# Nanobody replacements at a nonpolar site on a YkuS family protein

A lone glutamate supplies the only charged side chain in a largely nonpolar site on the target, a YkuS family protein from Bacillota. It lies on a strand flanked by loops and a helix. The binder is a nanobody that approaches this surface with its CDR2 and CDR3 loops. All structures and outcomes here are predicted, and none is measured.

Target sequence: MNNKIVVENTLNSHIDFLKNSGYDVHKLYQNKNLNNIQSNVYDAIVISSLANTPMSSNNLPNTPIIEAEGKTPEEVYDMIKTNIQ

Starting nanobody: QVQLQESGGGLVQAGGSLRLSCAASERISSLNTIGWFRQGPGKEREFAAAIIPRLGLTYYADSVKGRFTISRDNDKNTVYLQMNSLKPDDTAVYYCAARRSDVIRIGTGPDRYDYWGQGTQVTVSS

Modelled complex:
Amino acid sequence: MNNKIVVENTLNSHIDFLKNSGYDVHKLYQNKNLNNIQSNVYDAIVISSLANTPMSSNNLPNTPIIEAEGKTPEEVYDMIKTNIQ
Amino acid sequence: QVQLQESGGGLVQAGGSLRLSCAASERISSLNTIGWFRQGPGKEREFAAAIIPRLGLTYYADSVKGRFTISRDNDKNTVYLQMNSLKPDDTAVYYCAARRSDVIRIGTGPDRYDYWGQGTQVTVSS
Repeated sequence: MNNKIVVENTLNSHIDFLKNSGYDVHKLYQNKNLNNIQSNVYDAIVISSLANTPMSSNNLPNTPIIEAEGKTPEEVYDMIKTNIQ
Repeated sequence: QVQLQESGGGLVQAGGSLRLSCAASERISSLNTIGWFRQGPGKEREFAAAIIPRLGLTYYADSVKGRFTISRDNDKNTVYLQMNSLKPDDTAVYYCAARRSDVIRIGTGPDRYDYWGQGTQVTVSS
């Protein structure tokens, strides 16, 4: 895989941890639709919560989505690693 | 182990409607994705529709968009497939399938689903 991930721009501590863990972090800004994220480029998409993320209900990307709400950066890191294995 | 049971299949004339149900043995909101697949005579099993029950997010195969609607009732642990404007090509055994996971992922391939119902026959006559 590419070690590239998309992370919601508001998740500063998660971004810092994931960068320090060796990921190439690309930020997801407000008003970006998740459907526009190119499949097979990123290992994961990390957002706070799907309830708070603008998106079309019928076209989720093929890339795994992790909700970081209530989770530490270490927990999110573990979820990413488990999902790509 | 999740157990899934389909119901609502039958014989219907072209242009008609059927509603399929998929009852789960546990809370569907704790499953990642529930989907409907179908297998017509002499064909491979193909994706029709899926829902993320916790969020109500849906997605459809192009061949059924605008005609089929997937929905859920979390209180009844049931997912529904409303099939309208049925065509003879919709004739198939319809399977309910479920995927349990900590992460959300689009699952249109049968290999992404861990639990399967036994299927319900839908026959559309001209």

Numbering runs sequentially along each chain and follows no antibody scheme. In the starting model, binder R54 forms a salt bridge with the glutamate, target E67, while binder L55 and L57 lie against the target's loops and binder residues 103 to 106 follow the strand and its surroundings. Each variant is built on, and compared with, the parent sequence, meaning the best design so far. Replacements always refer to the binder.

## 1. V103→N, I104→Y and I106→Y

These replacements all fall in CDR3. V103 rests on target P64, I66 and N83, and I106 on target L60. I104 contacts target L50 and E67 and shares a backbone hydrogen bond with target I65. In this variant, predicted recognition of the target is far poorer than in the parent sequence. No reliable pose emerges. Added polarity and bulk may suit the nonpolar surface badly, but the individual effects cannot be separated.

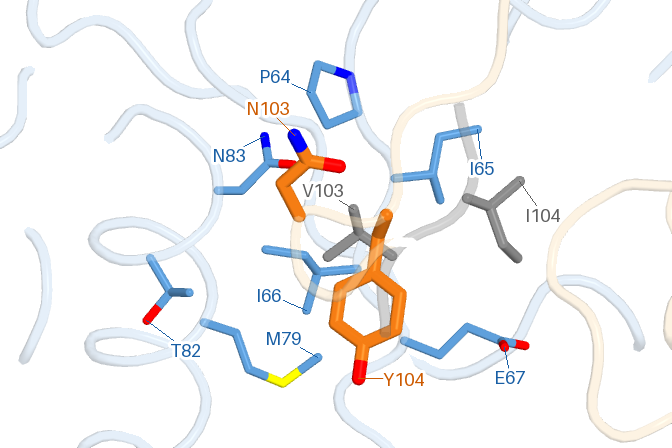
I104→Y and V103→N, laid onto the parent's pose near target P64, I65, I66, E67 and N83, with old side chains gray, new ones orange and target residues blue. Throughout, dashed lines are the polar contacts of just the one model drawn; the description keeps to bonds found in a majority of the models.

## 2. I52→L, R54→S and I104→F

In CDR2, I52 grazes target L60 and R54 pairs with target E67, while I104 lies along the target strand. The predicted affinity is severely compromised, and the model cannot place the binder with any certainty. Serine cannot keep the salt bridge, which may contribute, although no single replacement can be blamed.

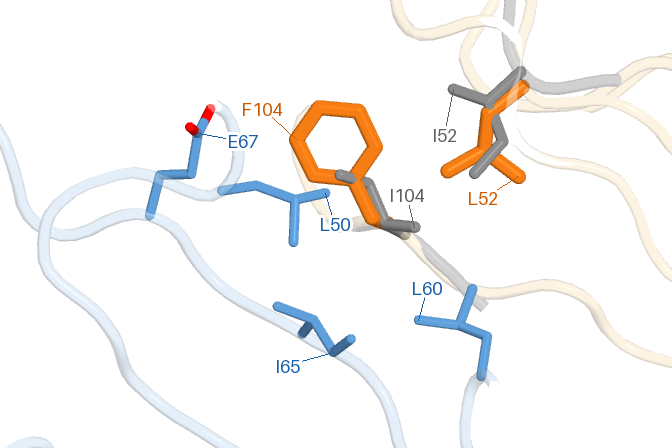
I104→F and I52→L beside target L50, L60, I65 and E67.

## 3. L55→F, I104→V and I106→L

Binder L55 and I104 both touch target L50, and binder I106 touches target L60. Carrying these replacements, the binder is expected to attach much less firmly. Its bound position is unresolved. All the new side chains are hydrophobic, which suggests that shape matters here as well as nonpolar character.

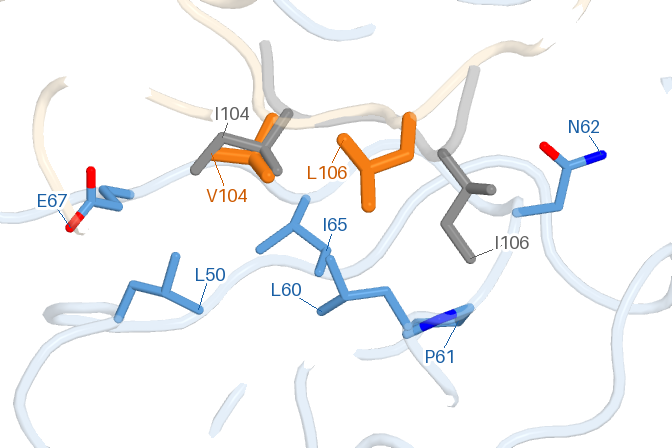
I104→V and I106→L near target L50, L60, I65 and E67.

## 4. Y59→R, I104→R and R112→G

Y59 in CDR2 leans on target N58, I104 sits against target L50 and E67, and R112 in CDR3 has no lasting contact. With these replacements, the binder is predicted to bind far less avidly. No dependable complex results. Placing a charge beside target L50 could be costly even with E67 nearby, but this variant does not isolate that effect.

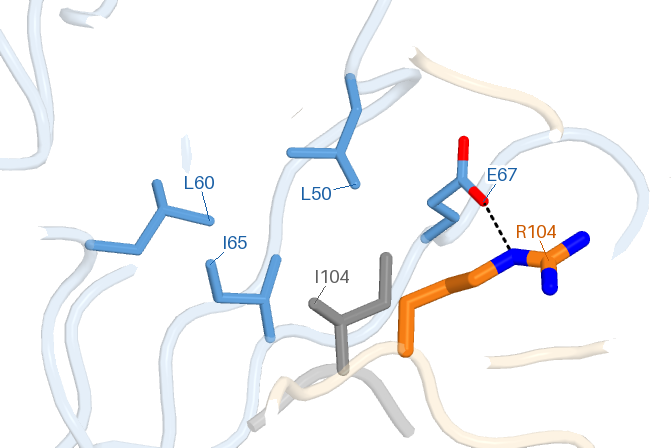
I104→R among target L50, L60, I65 and E67.

## 5. T58→M

Binder T58, in CDR2, only brushes target S57 and N58. In the T58→M variant, modelled recognition is poorer than in the parent sequence. The pose becomes uncertain, and such light original contacts do little to explain why. The short, branched threonine may help maintain the shape of CDR2.

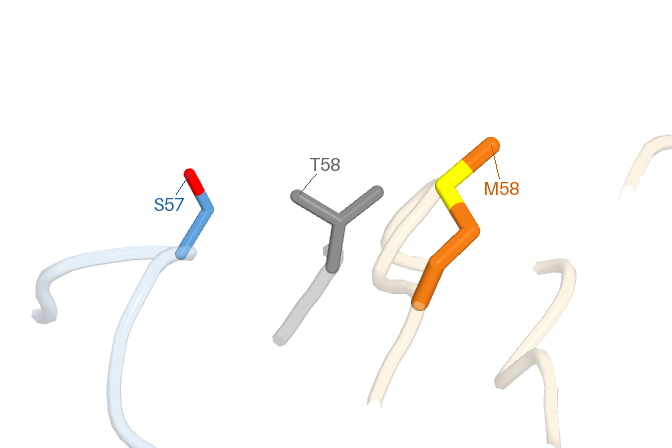
T58→M next to target S57.

## 6. R54→P

This replacement removes the CDR2 arginine that pairs with target E67. Computed affinity for R54→P is heavily compromised. The model finds no convincing placement. Proline offers the glutamate neither a charge nor a hydrogen bond donor, and its ring may also distort the loop backbone.

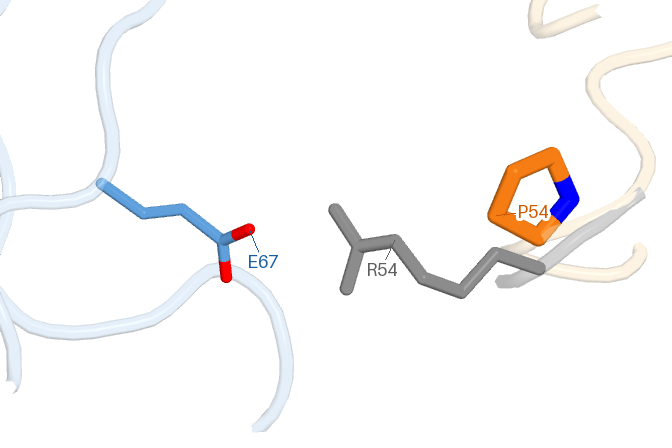
R54→P opposite target E67.

## 7. L57→E

Binder L57, in CDR2, nestles against M55, S57 and L60 in a target loop. Carrying L57→E, the binder is predicted to attach far less firmly. New contacts cannot be assigned reliably. A likely reason is the cost of stripping water from a carboxylate to set it against methionine and leucine.

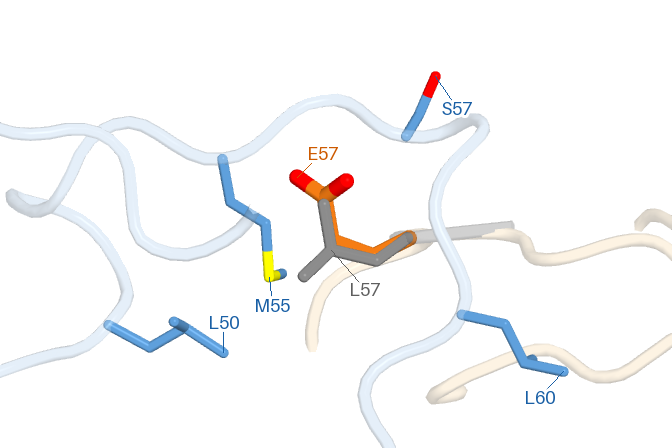
L57→E with target L50, M55, S57 and L60.

## 8. R105→L, I106→L and G109→R

Within CDR3, R105 lies on target P64, I106 meets target L60, and G109 has no persistent partner. With these replacements, the model suggests that the binder may well bind much as before, so the parent sequence stays. The leucines take over the respective contacts, R109 finds no steady partner, and binder Y59 leaves target N58. Aliphatic packing may be sufficient at 105 and 106.

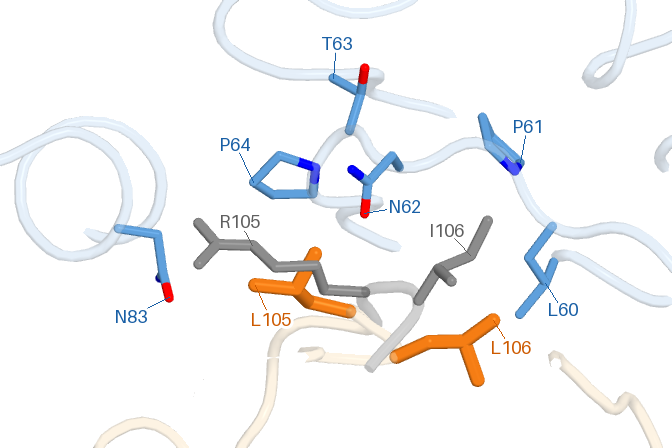
R105→L and I106→L near target L60, N62, P64 and N83.

## 9. R54→H

Histidine replaces the arginine of the salt bridge to target E67. Predicted affinity is essentially unaltered, and the replacement is not kept. H54 hydrogen bonds to the glutamate. Elsewhere, binder R105 gains a hydrogen bond to the backbone of target N83, and binder Y59 loses target N58. Taken with the proline result, this suggests that a hydrogen bond can stand in for the salt bridge.

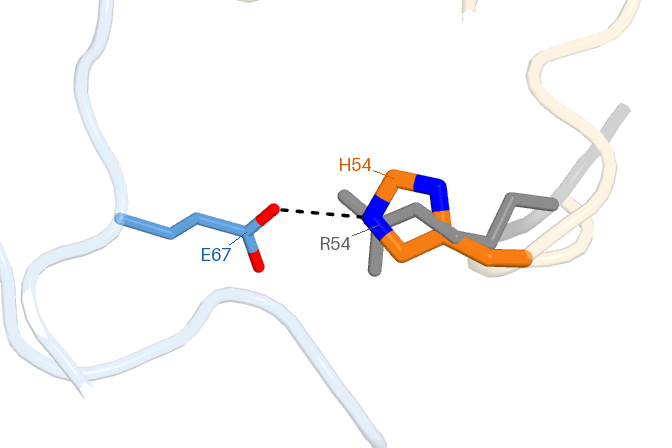
R54→H opposite target E67.

## 10. I104→L

I104, which touches target L50 and E67 and bonds to the backbone of target I65, is exchanged for its isomer. In this variant, computed recognition is poorer than in the parent sequence. No well-defined pose is obtained. Since size and hydrophobicity hardly change, the position appears sensitive to side-chain shape.

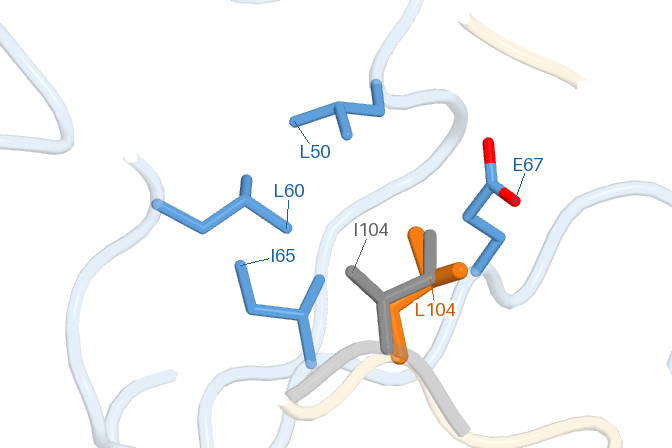
I104→L among target L50, L60, I65 and E67.

## 11. I52→F

Binder I52 makes only glancing contact with target L60. Carrying I52→F, the binder is expected to attach more firmly, and this variant becomes the parent sequence. F52 still only skims target L60. Binder R105 gains a hydrogen bond to the backbone of target N83 and binder Y59 leaves target N58, but both shifts also accompany the neutral R54→H. The contacts therefore do not explain the gain, though the larger ring might brace the binding loops.

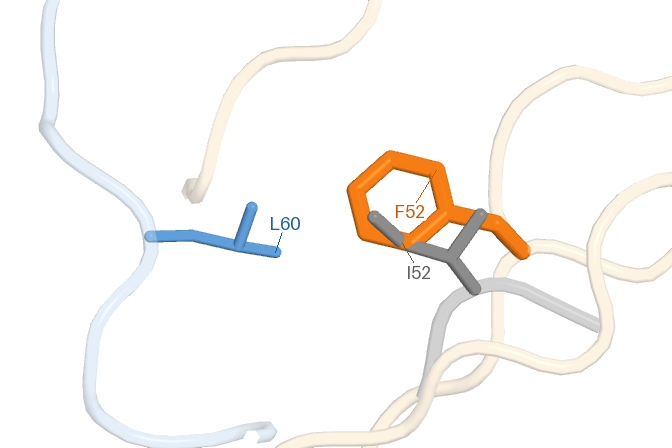
I52→F beside target L60.

## 12. Y59→W

In the new parent sequence, binder Y59 has no stable contact with the target. With Y59→W, the binder is predicted to bind less avidly. This is despite W59 reaching target N58 and binder I104 regaining contact with target E67. The added contacts do not account for the loss; the bulky indole may be awkward to accommodate beside the target loop.

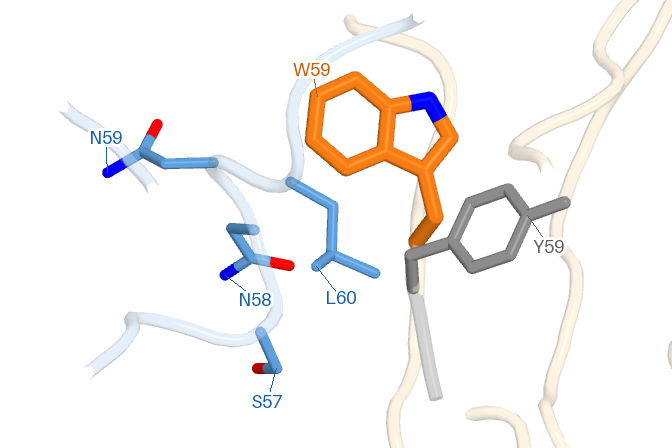
Y59→W along target S57, N58, N59 and L60.

## 13. T58→L, I104→A and I106→P

Binder T58 now makes a backbone hydrogen bond to target S57. Binder I104 rests on target L50 and I65, keeping its backbone bond, and binder I106 touches target L60. Predicted recognition is far poorer than in the parent sequence. No trustworthy bound arrangement appears. Alanine removes most of a packing side chain and proline restricts the CDR3 backbone, so either could contribute, as could the loss of threonine.

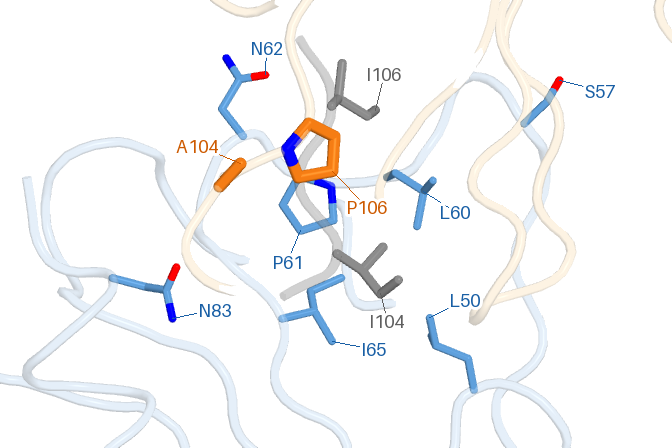
I104→A and I106→P, laid onto the parent's pose near target L50, L60, N62 and I65.

## 14. L57→Y, V103→I and D111→S

In the parent sequence, binder L57 has only marginal contact with target M55. Binder V103 sits on target P64, I66 and N83, and D111 in CDR3 has no regular partner. Computed affinity is improved, and all three replacements pass into the parent sequence. Y57 spreads over target M55, N58 and L60, while I103 contacts target I66, M79 and N83. Binder I104 also picks up target L60 and E67. Fuller coverage of nonpolar surface is a plausible cause, though the credit cannot be divided.

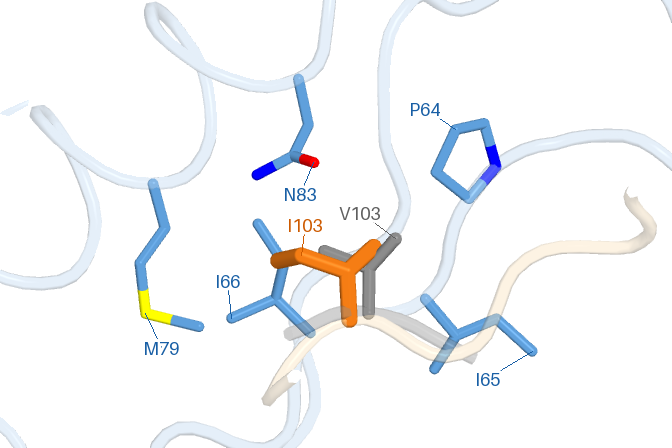
V103→I with target P64, I65, I66, M79 and N83.

## 15. I104→F

Binder I104 now contacts target L50, L60, I65 and E67. Carrying I104→F, the binder is predicted to attach more firmly, and the replacement is carried forward. F104 lies on target L50 and I65 and preserves the backbone hydrogen bond. In CDR2, T58 regains its backbone bond to target S57 and Y59 settles on target L60, while F52 loses target L60 and Y57 loses target N58.

The flat ring may fit the nonpolar patch more closely. The same replacement is part of the much poorer variant 2, so that result probably reflects the accompanying replacements or the different parent sequence.

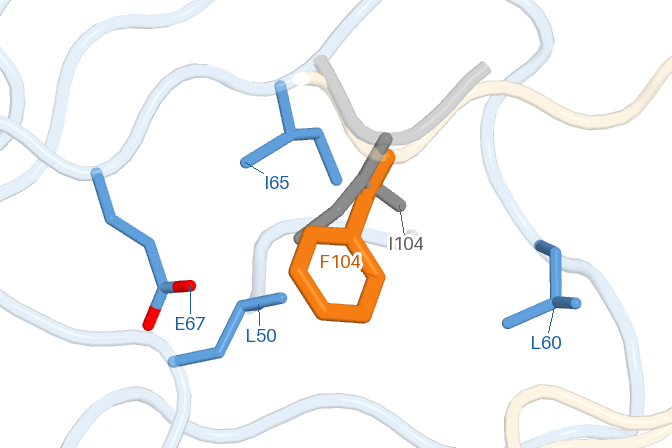
I104→F among target L50, L60, I65 and E67.

## 16. Y59→N

Binder Y59 now rests against target L60. With Y59→N, the binder is expected to bind far less avidly. The asparagine scarcely reaches that leucine and is probably too short and polar to cover it. Since tryptophan also fares worse in an earlier parent sequence, tyrosine may offer a suitable intermediate size.

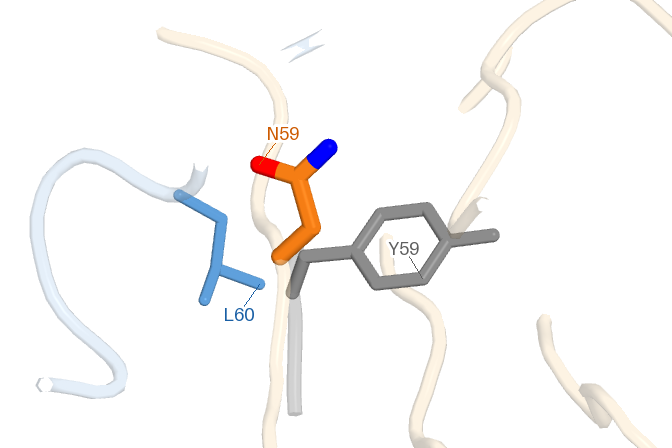
Y59→N beside target L60.

## 17. R105→F

Binder R105 lies across target P64. In the R105→F variant, modelled recognition is much poorer than in the parent sequence. F105 contacts target N62, T63 and P64, but binder Y59 loses its hold on target L60. A rigid ring may shift the binder at the expense of CDR2 packing, whereas the aliphatic leucine is tolerated within variant 8.

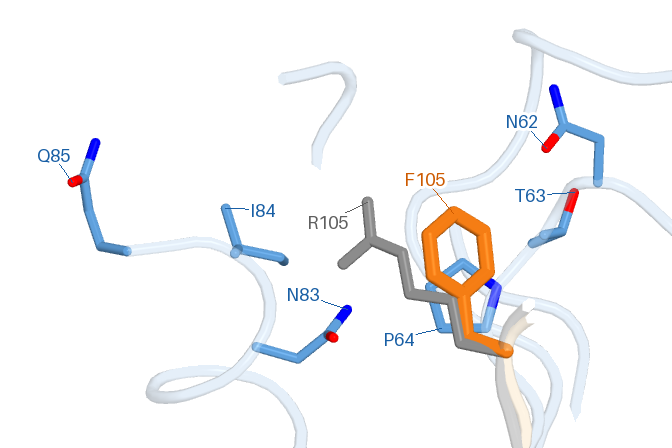
R105→F near target N62, T63, P64 and N83.

## 18. I106→L

Binder I106 touches L60 and N62 in the target loop. Predicted affinity for I106→L is about unaltered, and the parent sequence retains isoleucine. L106 keeps target L60 but not N62, and the backbone bond from binder T58 to target S57 disappears. As in variant 8, either isomer seems able to cover the target leucine.

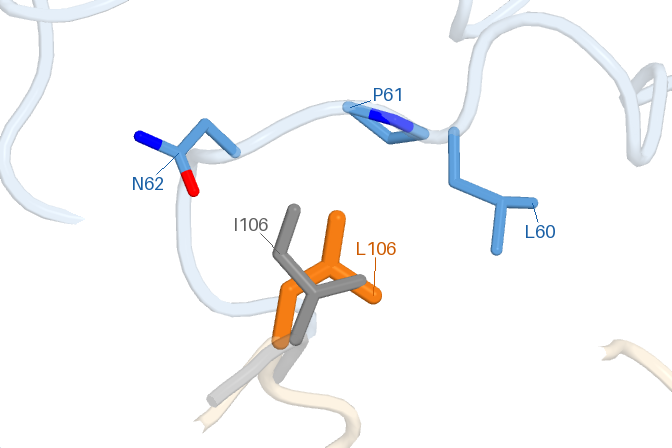
I106→L beside target L60, P61 and N62.

## 19. I103→Y

Binder I103 sits between the target's strand and helix, contacting P64, I66, M79 and N83. Carrying I103→Y, the binder is predicted to attach far less firmly. Y103 keeps target M79 and N83 and hydrogen bonds to the latter, but loses target P64 and I66. The ring is probably too large for this recess, and the new bond does not appear to compensate.

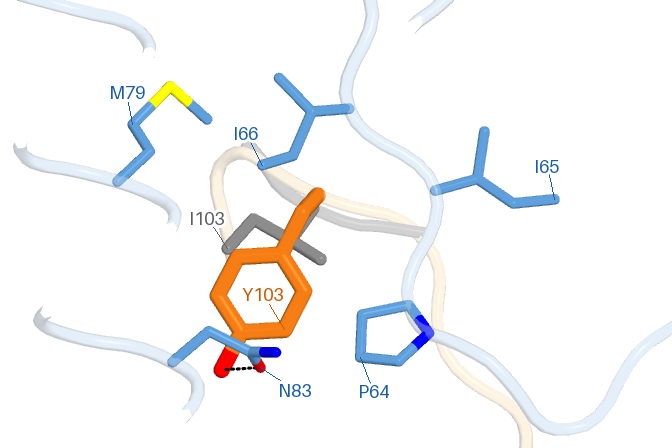
I103→Y with target P64, I65, I66, M79 and N83.

## The resulting design and the target's preferences

The best design is variant 15, which carries I52→F, L57→Y, V103→I, I104→F and D111→S. It is predicted to bind far better than the starting nanobody, although its modelled interface is only moderately certain.

Final sequence: QVQLQESGGGLVQAGGSLRLSCAASERISSLNTIGWFRQGPGKEREFAAAIFPRLGYTYYADSVKGRFTISRDNDKNTVYLQMNSLKPDDTAVYYCAARRSDIFRIGTGPSRYDYWGQGTQVTVSS

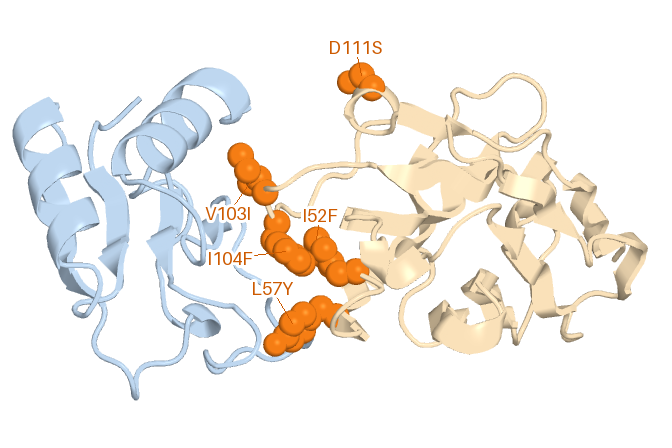
The whole final complex, with the target pale blue, the binder pale orange and the side chains that differ from the start as orange spheres.

The predictions favor a CDR3 that bonds to the backbone of target I65 and covers the surrounding nonpolar surface. In the final setting, this means phenylalanine at binder 104 against target L50 and I65, a branched aliphatic residue at 103 between target I66 and M79, and isoleucine or leucine at 106 on target L60. Binder 105 suits arginine, or possibly leucine, over target P64.

In CDR2, the predictions favor arginine or histidine at 54 as a partner for target E67, phenylalanine at 52, threonine at 58, and tyrosine at 59 against target L60. The best design also has leucine at 55 on target L50 and tyrosine at 57 on target M55 and L60, though neither choice is tested in isolation.

The single replacements to avoid in the binder are proline at 54, glutamate at 57, methionine at 58, asparagine or tryptophan at 59, tyrosine at 103, leucine at 104 and phenylalanine at 105. Overall, the models favor closely fitted nonpolar side chains and a polar partner for the lone glutamate, with added bulk helping only at particular positions.